Researcher: How does a binder grip a largely helical surface where hydrophobic side chains lie among charged groups and exposed backbone, each of which gives up water when covered? The target is the plasmid maintenance system killer from Cyanophyceae, and the design is an 80-residue minibinder that meets it with helices 1 and 3.

The target sequence is: MRLLFKSKRLEALYTELKGEDKYEAGVVEAFFNVMSRIVAASNEQDLREPKSRRLEKLVGDKKGKYSMRLNKQWRLILTIEEDKQGKYIQVLEISDHYK

The starting binder is: NKKKKKEKLLKIAFKMFKNFVKEFLDIVKRYLGNDKELEKEIKEEAEEVEKTAKEPEEILRAMEEIKEKFLKKIDEKLKQ

A model of the two together, with the target as the first chain:
């Protein structure tokens, strides 16, 4: 799956390591670990294992979004979209609203 | 300045790459079980990347190339 960023901040963090000091200790390392899982995956199912690090579908007012755990407080929020070339992931934000 | 930032990014890229290889091997195992020959091929290509890559962009590109190459091999084996 292709990888795109809707957050310029996260894109700069990923490609340039810019703004790393804006995050709590360990969050940036966890972000890169989760990004390595996303890059390794070819489909959604590849991200559902192992259970402790699985892609989770969000509901309610966040319908259509997914999350992946960074730590006990922070999650990476993303969407999975499709165009003529296939599925791609959009990285949206790092959020502390999910436990 | 830029050299220090680039060296730091390269270290992170190598760390990410090592984790990518681990994650990708786990995916291969889920699709094919213990295919030791294929796992060895993936590890050998990964070792070559770690030995020769000098820029963060080369490492990002290598992850995509490894994934593309070996997903094709997985598809071929699943058709057998």
């Amino acid at each position: 799956m292709r990888l795109l960023f809707k957050s310029k901040r996260l894109e700069a963090l990923y490609t340039e390591l810019k703004g790393e000091d804006k995050y709590e200790a360990g969050v940036v390392e966890a972000f890169f670990n989760v990004m390595s899982r996303i890059v390794a995956a070819s489909n959604e199912q590849d991200l559902r294992e192992p259970k402790s690090r699985r892609l989770e579908k969000l509901v309610g007012d966040k319908k259509g979004k997914y999350s992946m755990r960074l730590n006990k407080q922070w999650r990476l929020i993303l969407t999975i979209e499709e165009d003529k070339q296939g599925k791609y992931i959009q990285v949206l934000e790092i959020s502390d609203h999910y436990k | 300045n830029k050299k220090k930032k680039k060296e730091k990014l390269l270290k992170i890229a190598f760390k990410m790459f090592k984790n990518f290889v681990k994650e990708f091997l786990d995916i291969v195992k889920r699709y094919l079980g213990n295919d030791k020959e294929l796992e060895k091929e993936i590890k050998e290509e990964a070792e070559e990347v770690e030995k020769t890559a000098k820029e963060p962009e080369e490492i990002l590109r290598a992850m995509e190339e490894i994934k593309e190459k070996f997903l094709k091999k997985i598809d071929e084996k699943l058709k057998q």

Modeller: It has to cover the hydrophobic patches while offering partners to the polar groups it buries. All the structures and binding outcomes here are computed predictions, not measurements.

Researcher: The first round is Glu23Asn, in helix 1. The binder's glutamate lies against target Arg37 and forms salt bridges with it and Arg53. What happens?

Modeller: Predicted affinity decreases. The asparagine still touches target Arg37 and hydrogen bonds to Ser36, but both salt bridges go, and binder Tyr31 stops packing against target Asp46. A short, neutral side chain seems a weak substitute beside these arginines.

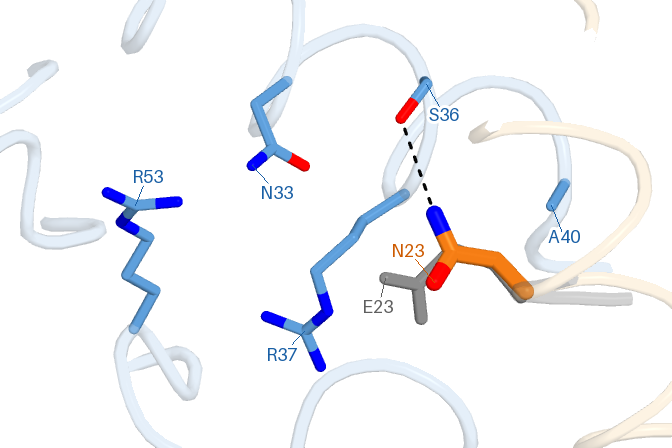
Glu23Asn near target Ser36, Arg37 and Arg53, with the old side chain gray, the new one orange and target residues blue. Only one of the repeated predictions is pictured each time, with dashes for its possible hydrogen bonds; the text goes by what most predictions agree on, which may be fewer bonds.

Researcher: Binder Arg30, further along helix 1, rests against target Glu49. What does Arg30His do?

Modeller: It gives a poorer predicted binder. The histidine makes no lasting target contact, and binder Tyr31 loses its packing with target Asp46, although binder Lys5 gains a salt bridge to target Glu20. Arginine's reach and charge probably suit this acidic patch better.

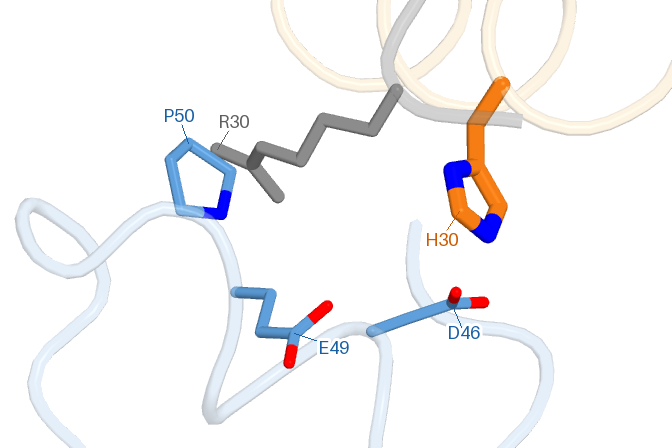
Arg30His with target Asp46, Glu49 and Pro50.

Researcher: In helix 3, binder Lys67 hydrogen bonds to the backbone of target Val39 and Ala41 and lies against Val39 and Ala40. How does Lys67Phe fare?

Modeller: Predicted affinity decreases sharply. The variant cannot be placed reliably on the target, so there are no new contacts to read. A rigid ring cannot donate lysine's hydrogen bonds, and it may also crowd the site.

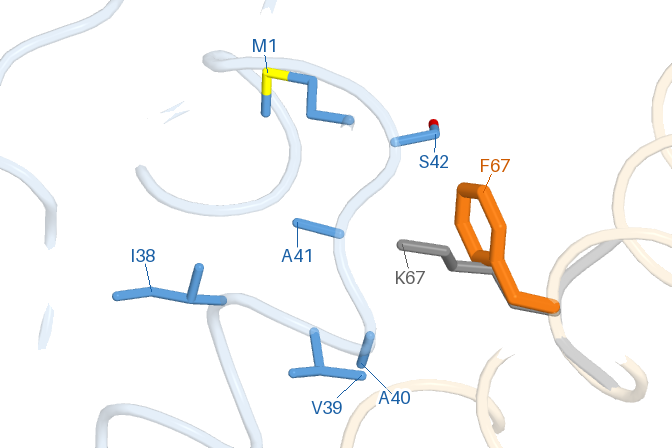
Lys67Phe, overlaid on the earlier design's pose, near target Val39, Ala40 and Ala41.

Researcher: And Met16Glu? This helix 1 methionine sits among target Tyr14, Phe32, Met35 and Ser36.

Modeller: Predicted affinity is about the same, and the edit is not kept. The glutamate touches target Tyr14 and Ser36 and hydrogen bonds to that tyrosine. Binder Leu9 now reaches target Phe32, while binder Glu23 loses its bridge to target Arg53. The gains may roughly offset the losses.

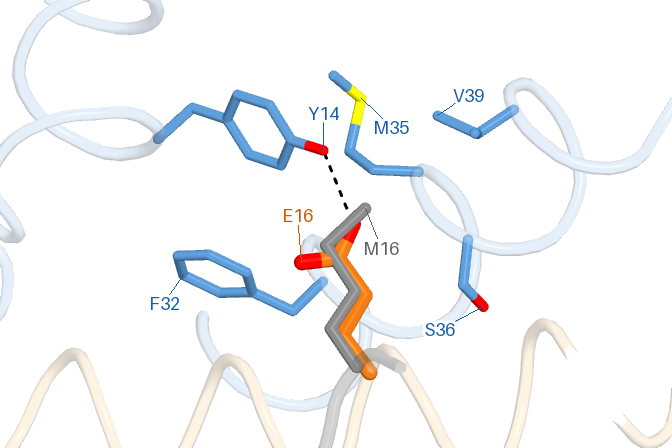
Met16Glu among target Tyr14, Phe32, Met35 and Ser36.

Researcher: What about Glu23Met, replacing the binder glutamate that pairs with target Arg37 and Arg53?

Modeller: That is a poorer predicted binder. Methionine lies against target Arg37 and Ala40, and binder Arg30 gains a salt bridge to target Asp46. Apparently these contacts do not repay the loss of the glutamate's pairings.

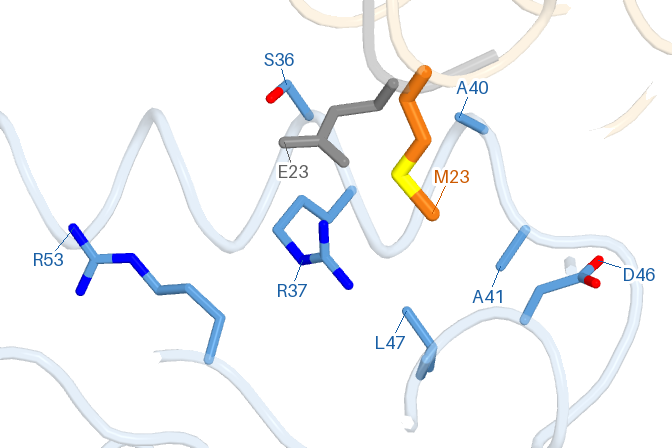
Glu23Met beside target Arg37, Ala40 and Arg53.

Researcher: Binder Asn19, in helix 1, hydrogen bonds to the backbone of target Asn33 and to Ser36, which it also rests against. What comes of Asn19Leu?

Modeller: Predicted affinity decreases. Leucine touches both target residues but hydrogen bonds to neither. Since it is similar in size, the amide's polar chemistry is probably what is missed.

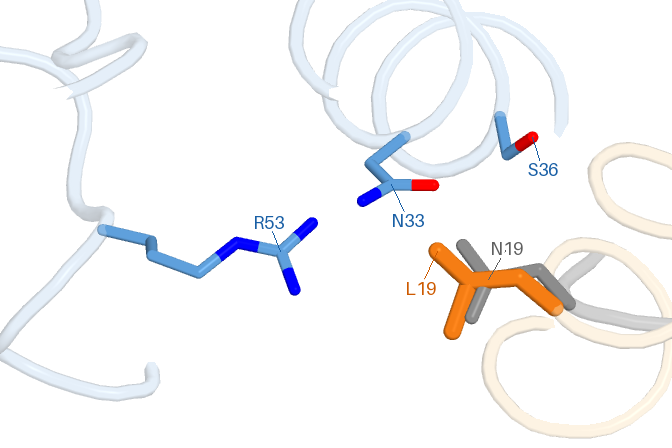
Asn19Leu next to target Asn33 and Ser36.

Researcher: The next round is Phe20Gly. The binder's ring, on helix 1, covers target Val39 and Ala40.

Modeller: The variant is a much poorer predicted binder, with no dependable bound arrangement. Glycine removes the hydrophobic cover and tends to loosen helices, and either effect could be responsible.

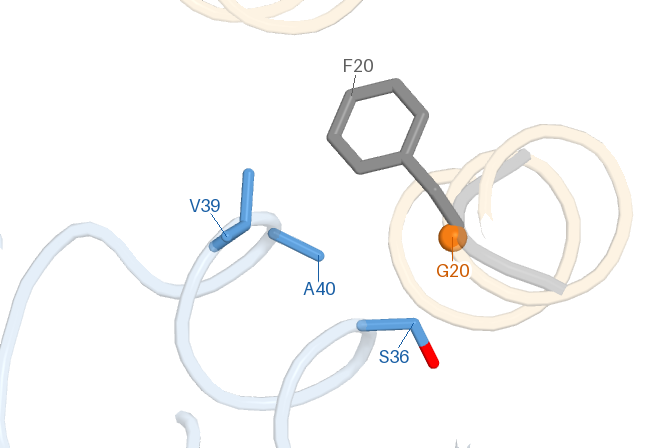
Phe20Gly, overlaid on the earlier design's pose, with target Ser36, Val39 and Ala40.

Researcher: Lys67Val replaces the binder lysine that bonds to the target backbone at Val39 and Ala41. What follows?

Modeller: A decrease in predicted affinity. Valine touches only target Val39. Binder Met16 also loses target Tyr14 and Met35, and binder Glu23 loses target Arg53. Neither valine nor phenylalanine can supply the side-chain hydrogen bonds, which suggests that lysine's amino group matters.

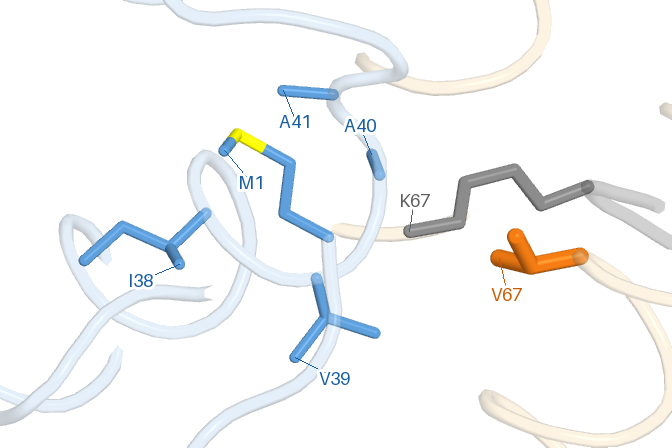
Lys67Val near target Val39, Ala40 and Ala41.

Researcher: So the start is still the best design so far. Its Leu9, in helix 1, touches target Leu17. What does Leu9His do?

Modeller: Predicted affinity increases greatly, and this becomes the best design so far. Histidine hydrogen bonds to the backbone of target Tyr14 and fits against Thr15, Glu16 and Leu17. Binder Lys5 also gains a salt bridge to target Glu20. The likely advantage is a ring that both packs and satisfies a backbone group where the target's helix gives way to a loop.

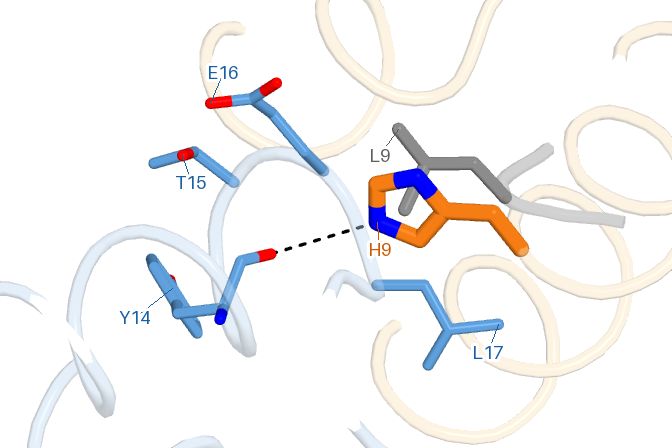
Leu9His with target Tyr14, Thr15, Glu16 and Leu17.

Researcher: With binder His9 carried forward, how does Ile27Phe fare? The helix 1 isoleucine contacts target Ala40 and Asp46.

Modeller: It is a far poorer predicted binder. The ring keeps those contacts and adds target Ala41, and binder Arg30 pairs with target Asp46. But binder His9 loses its backbone hydrogen bond and binder Lys5 its salt bridge. The extra bulk may shift the helix, at a cost several turns away.

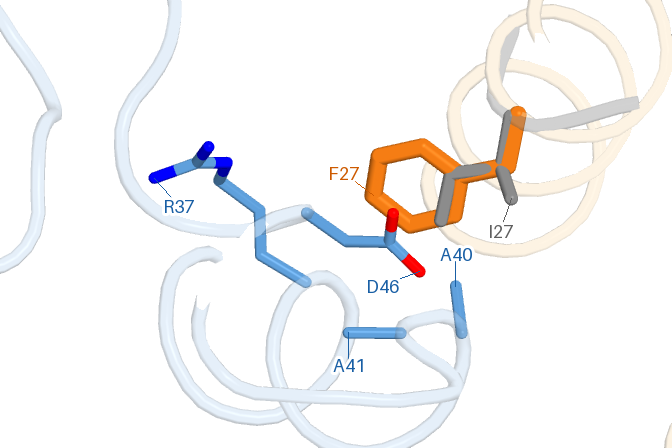
Ile27Phe beside target Ala40, Ala41 and Asp46.

Researcher: Binder Leu71, in helix 3, leans on target Ser42. What about Leu71Pro?

Modeller: Predicted affinity decreases. Proline has no persistent contact with the target, and because it lacks a backbone NH it may also disturb the helix that carries binder Lys67.

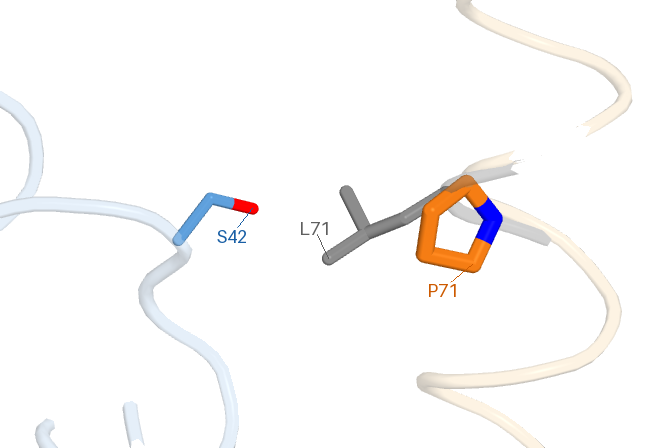
Leu71Pro next to target Ser42.

Researcher: His9Met changes the binder residue that bonds to the backbone of target Tyr14 and touches Thr15, Glu16 and Leu17. What is the result?

Modeller: A large decrease in predicted affinity. Methionine touches target Leu17 and Glu20, without the hydrogen bond. Binder Pro56 gains contact with target Leu17, but binder Lys8 and Ile12 lose it, and Lys8 loses its bridge to target Glu20. The flexible chain seems to unsettle its neighbours as well as giving up the polar anchor.

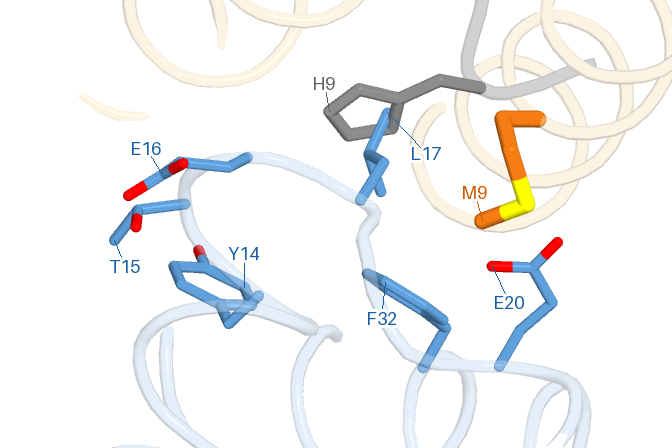
His9Met among target Tyr14, Leu17 and Glu20.

Researcher: Binder Tyr31, in helix 1, hydrogen bonds to target Asn43 and Asp46 and packs against the latter. And Tyr31Trp?

Modeller: Tryptophan makes a poorer predicted binder. It retains only a hydrogen bond to target Asp46, and binder Glu23 loses its bridge to target Arg53. Tyrosine's hydroxyl can both donate and accept, which probably serves this polar cluster better than an indole that only donates.

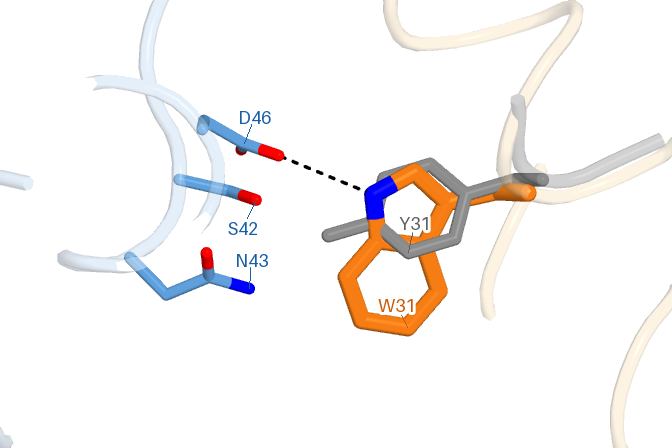
Tyr31Trp with target Ser42, Asn43 and Asp46.

Researcher: How does His9Ala compare, given the binder histidine's contacts from target Tyr14 through Leu17?

Modeller: Predicted affinity decreases, though less than with methionine. Alanine touches only target Leu17, while binder Lys5 loses its salt bridge and binder Lys8 its contact with that leucine. Both replacements point to histidine's hydrogen bond and fit, with the smaller one perhaps disturbing its neighbours less.

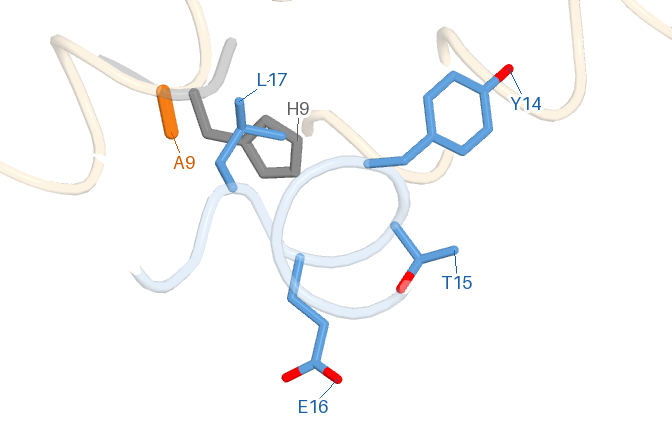
His9Ala near target Tyr14, Thr15, Glu16 and Leu17.

Researcher: Binder Ala13, in helix 1, has no regular contact with the target. What happens with Ala13Leu?

Modeller: It is a better predicted binder, and the edit joins Leu9His in the best design so far. The leucine reaches target Phe32. Binder Leu60 gains contact with target Thr15 and binder Met63 with target Val39, although binder Glu23 loses its bridge to target Arg53. The longer side chain probably fills spare room beside the hydrophobic patch.

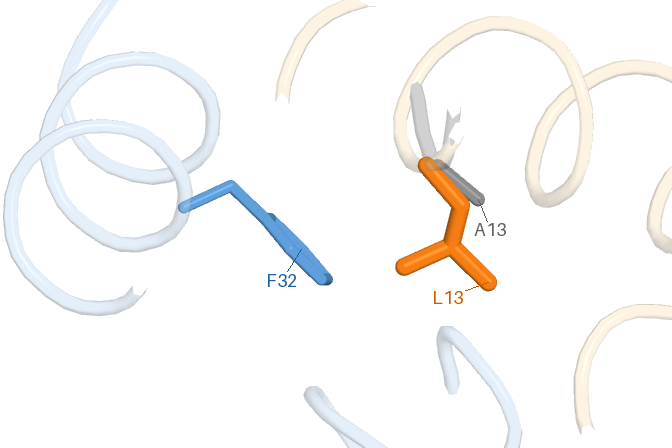
Ala13Leu beside target Phe32.

Researcher: In that design, binder Glu23 lies against target Arg37 and forms a salt bridge with it. What does Glu23Phe do?

Modeller: Predicted affinity is essentially unchanged, so glutamate stays. The ring rests against target Ser36 and Arg37. Binder Asn19 loses its contacts with that serine, while binder Lys5 gains a hydrogen bond to the backbone of target Leu17. A broad ring against arginine may compensate better than asparagine or methionine, but those edits were made in a design that still had the bridge to target Arg53, so the comparison is imperfect.

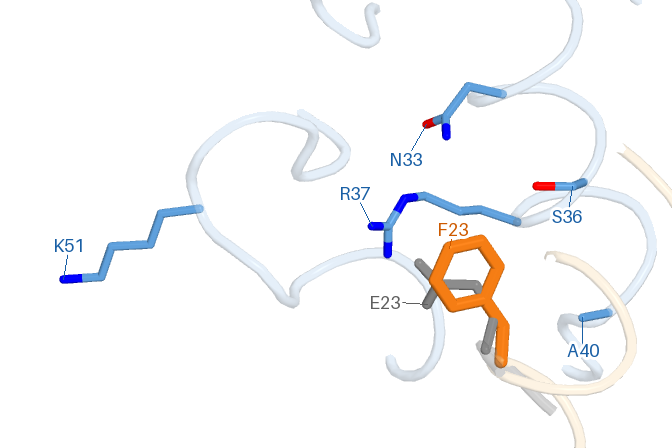
Glu23Phe with target Ser36, Arg37 and Ala40.

Researcher: Which design is best overall?

Modeller: Leu9His+Ala13Leu. It is a far better predicted binder than the start, and its interface is modelled with confidence.

Its sequence is: NKKKKKEKHLKILFKMFKNFVKEFLDIVKRYLGNDKELEKEIKEEAEEVEKTAKEPEEILRAMEEIKEKFLKKIDEKLKQ

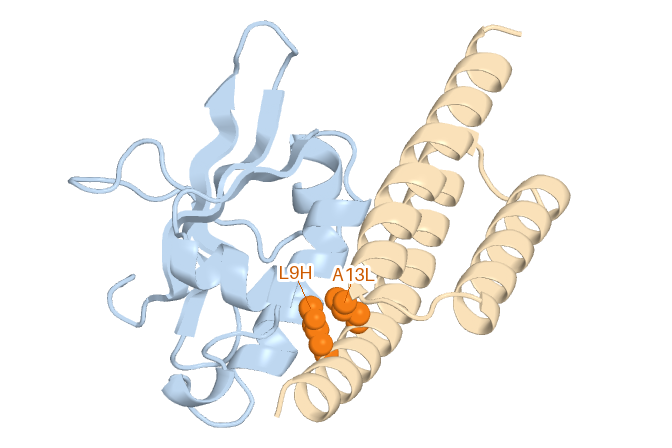
The whole final complex, with the target pale blue, the binder pale orange and the Leu9His+Ala13Leu side chains as orange spheres.

Researcher: What does this target want from a binder?

Modeller: The predictions favor a hydrophobic centre held by well-placed hydrogen bonds. On the binder, His9 and Lys67 reach the target's backbone, Asn19 bonds to target Ser36, and Tyr31 engages target Ser42, Asn43 and Asp46. Binder Leu13 covers target Phe32, and binder Phe20 covers target Val39 and Ala40. Nearby, they favor the binder's moderately sized Ile27, a long, positive Arg30 facing target Asp46 and Glu49, and a helix-friendly Leu71.

There is some latitude at binder position 16, which accepts glutamate, and at 23, where phenylalanine matches glutamate in the final design, although asparagine and methionine fall short in the starting one. The predictions argue against nonpolar replacements at binder positions 9, 19 and 67, bulkier side chains at 27 and 31, histidine at 30, glycine at 20 and proline at 71. An added contact is best judged alongside whatever it displaces elsewhere in the interface.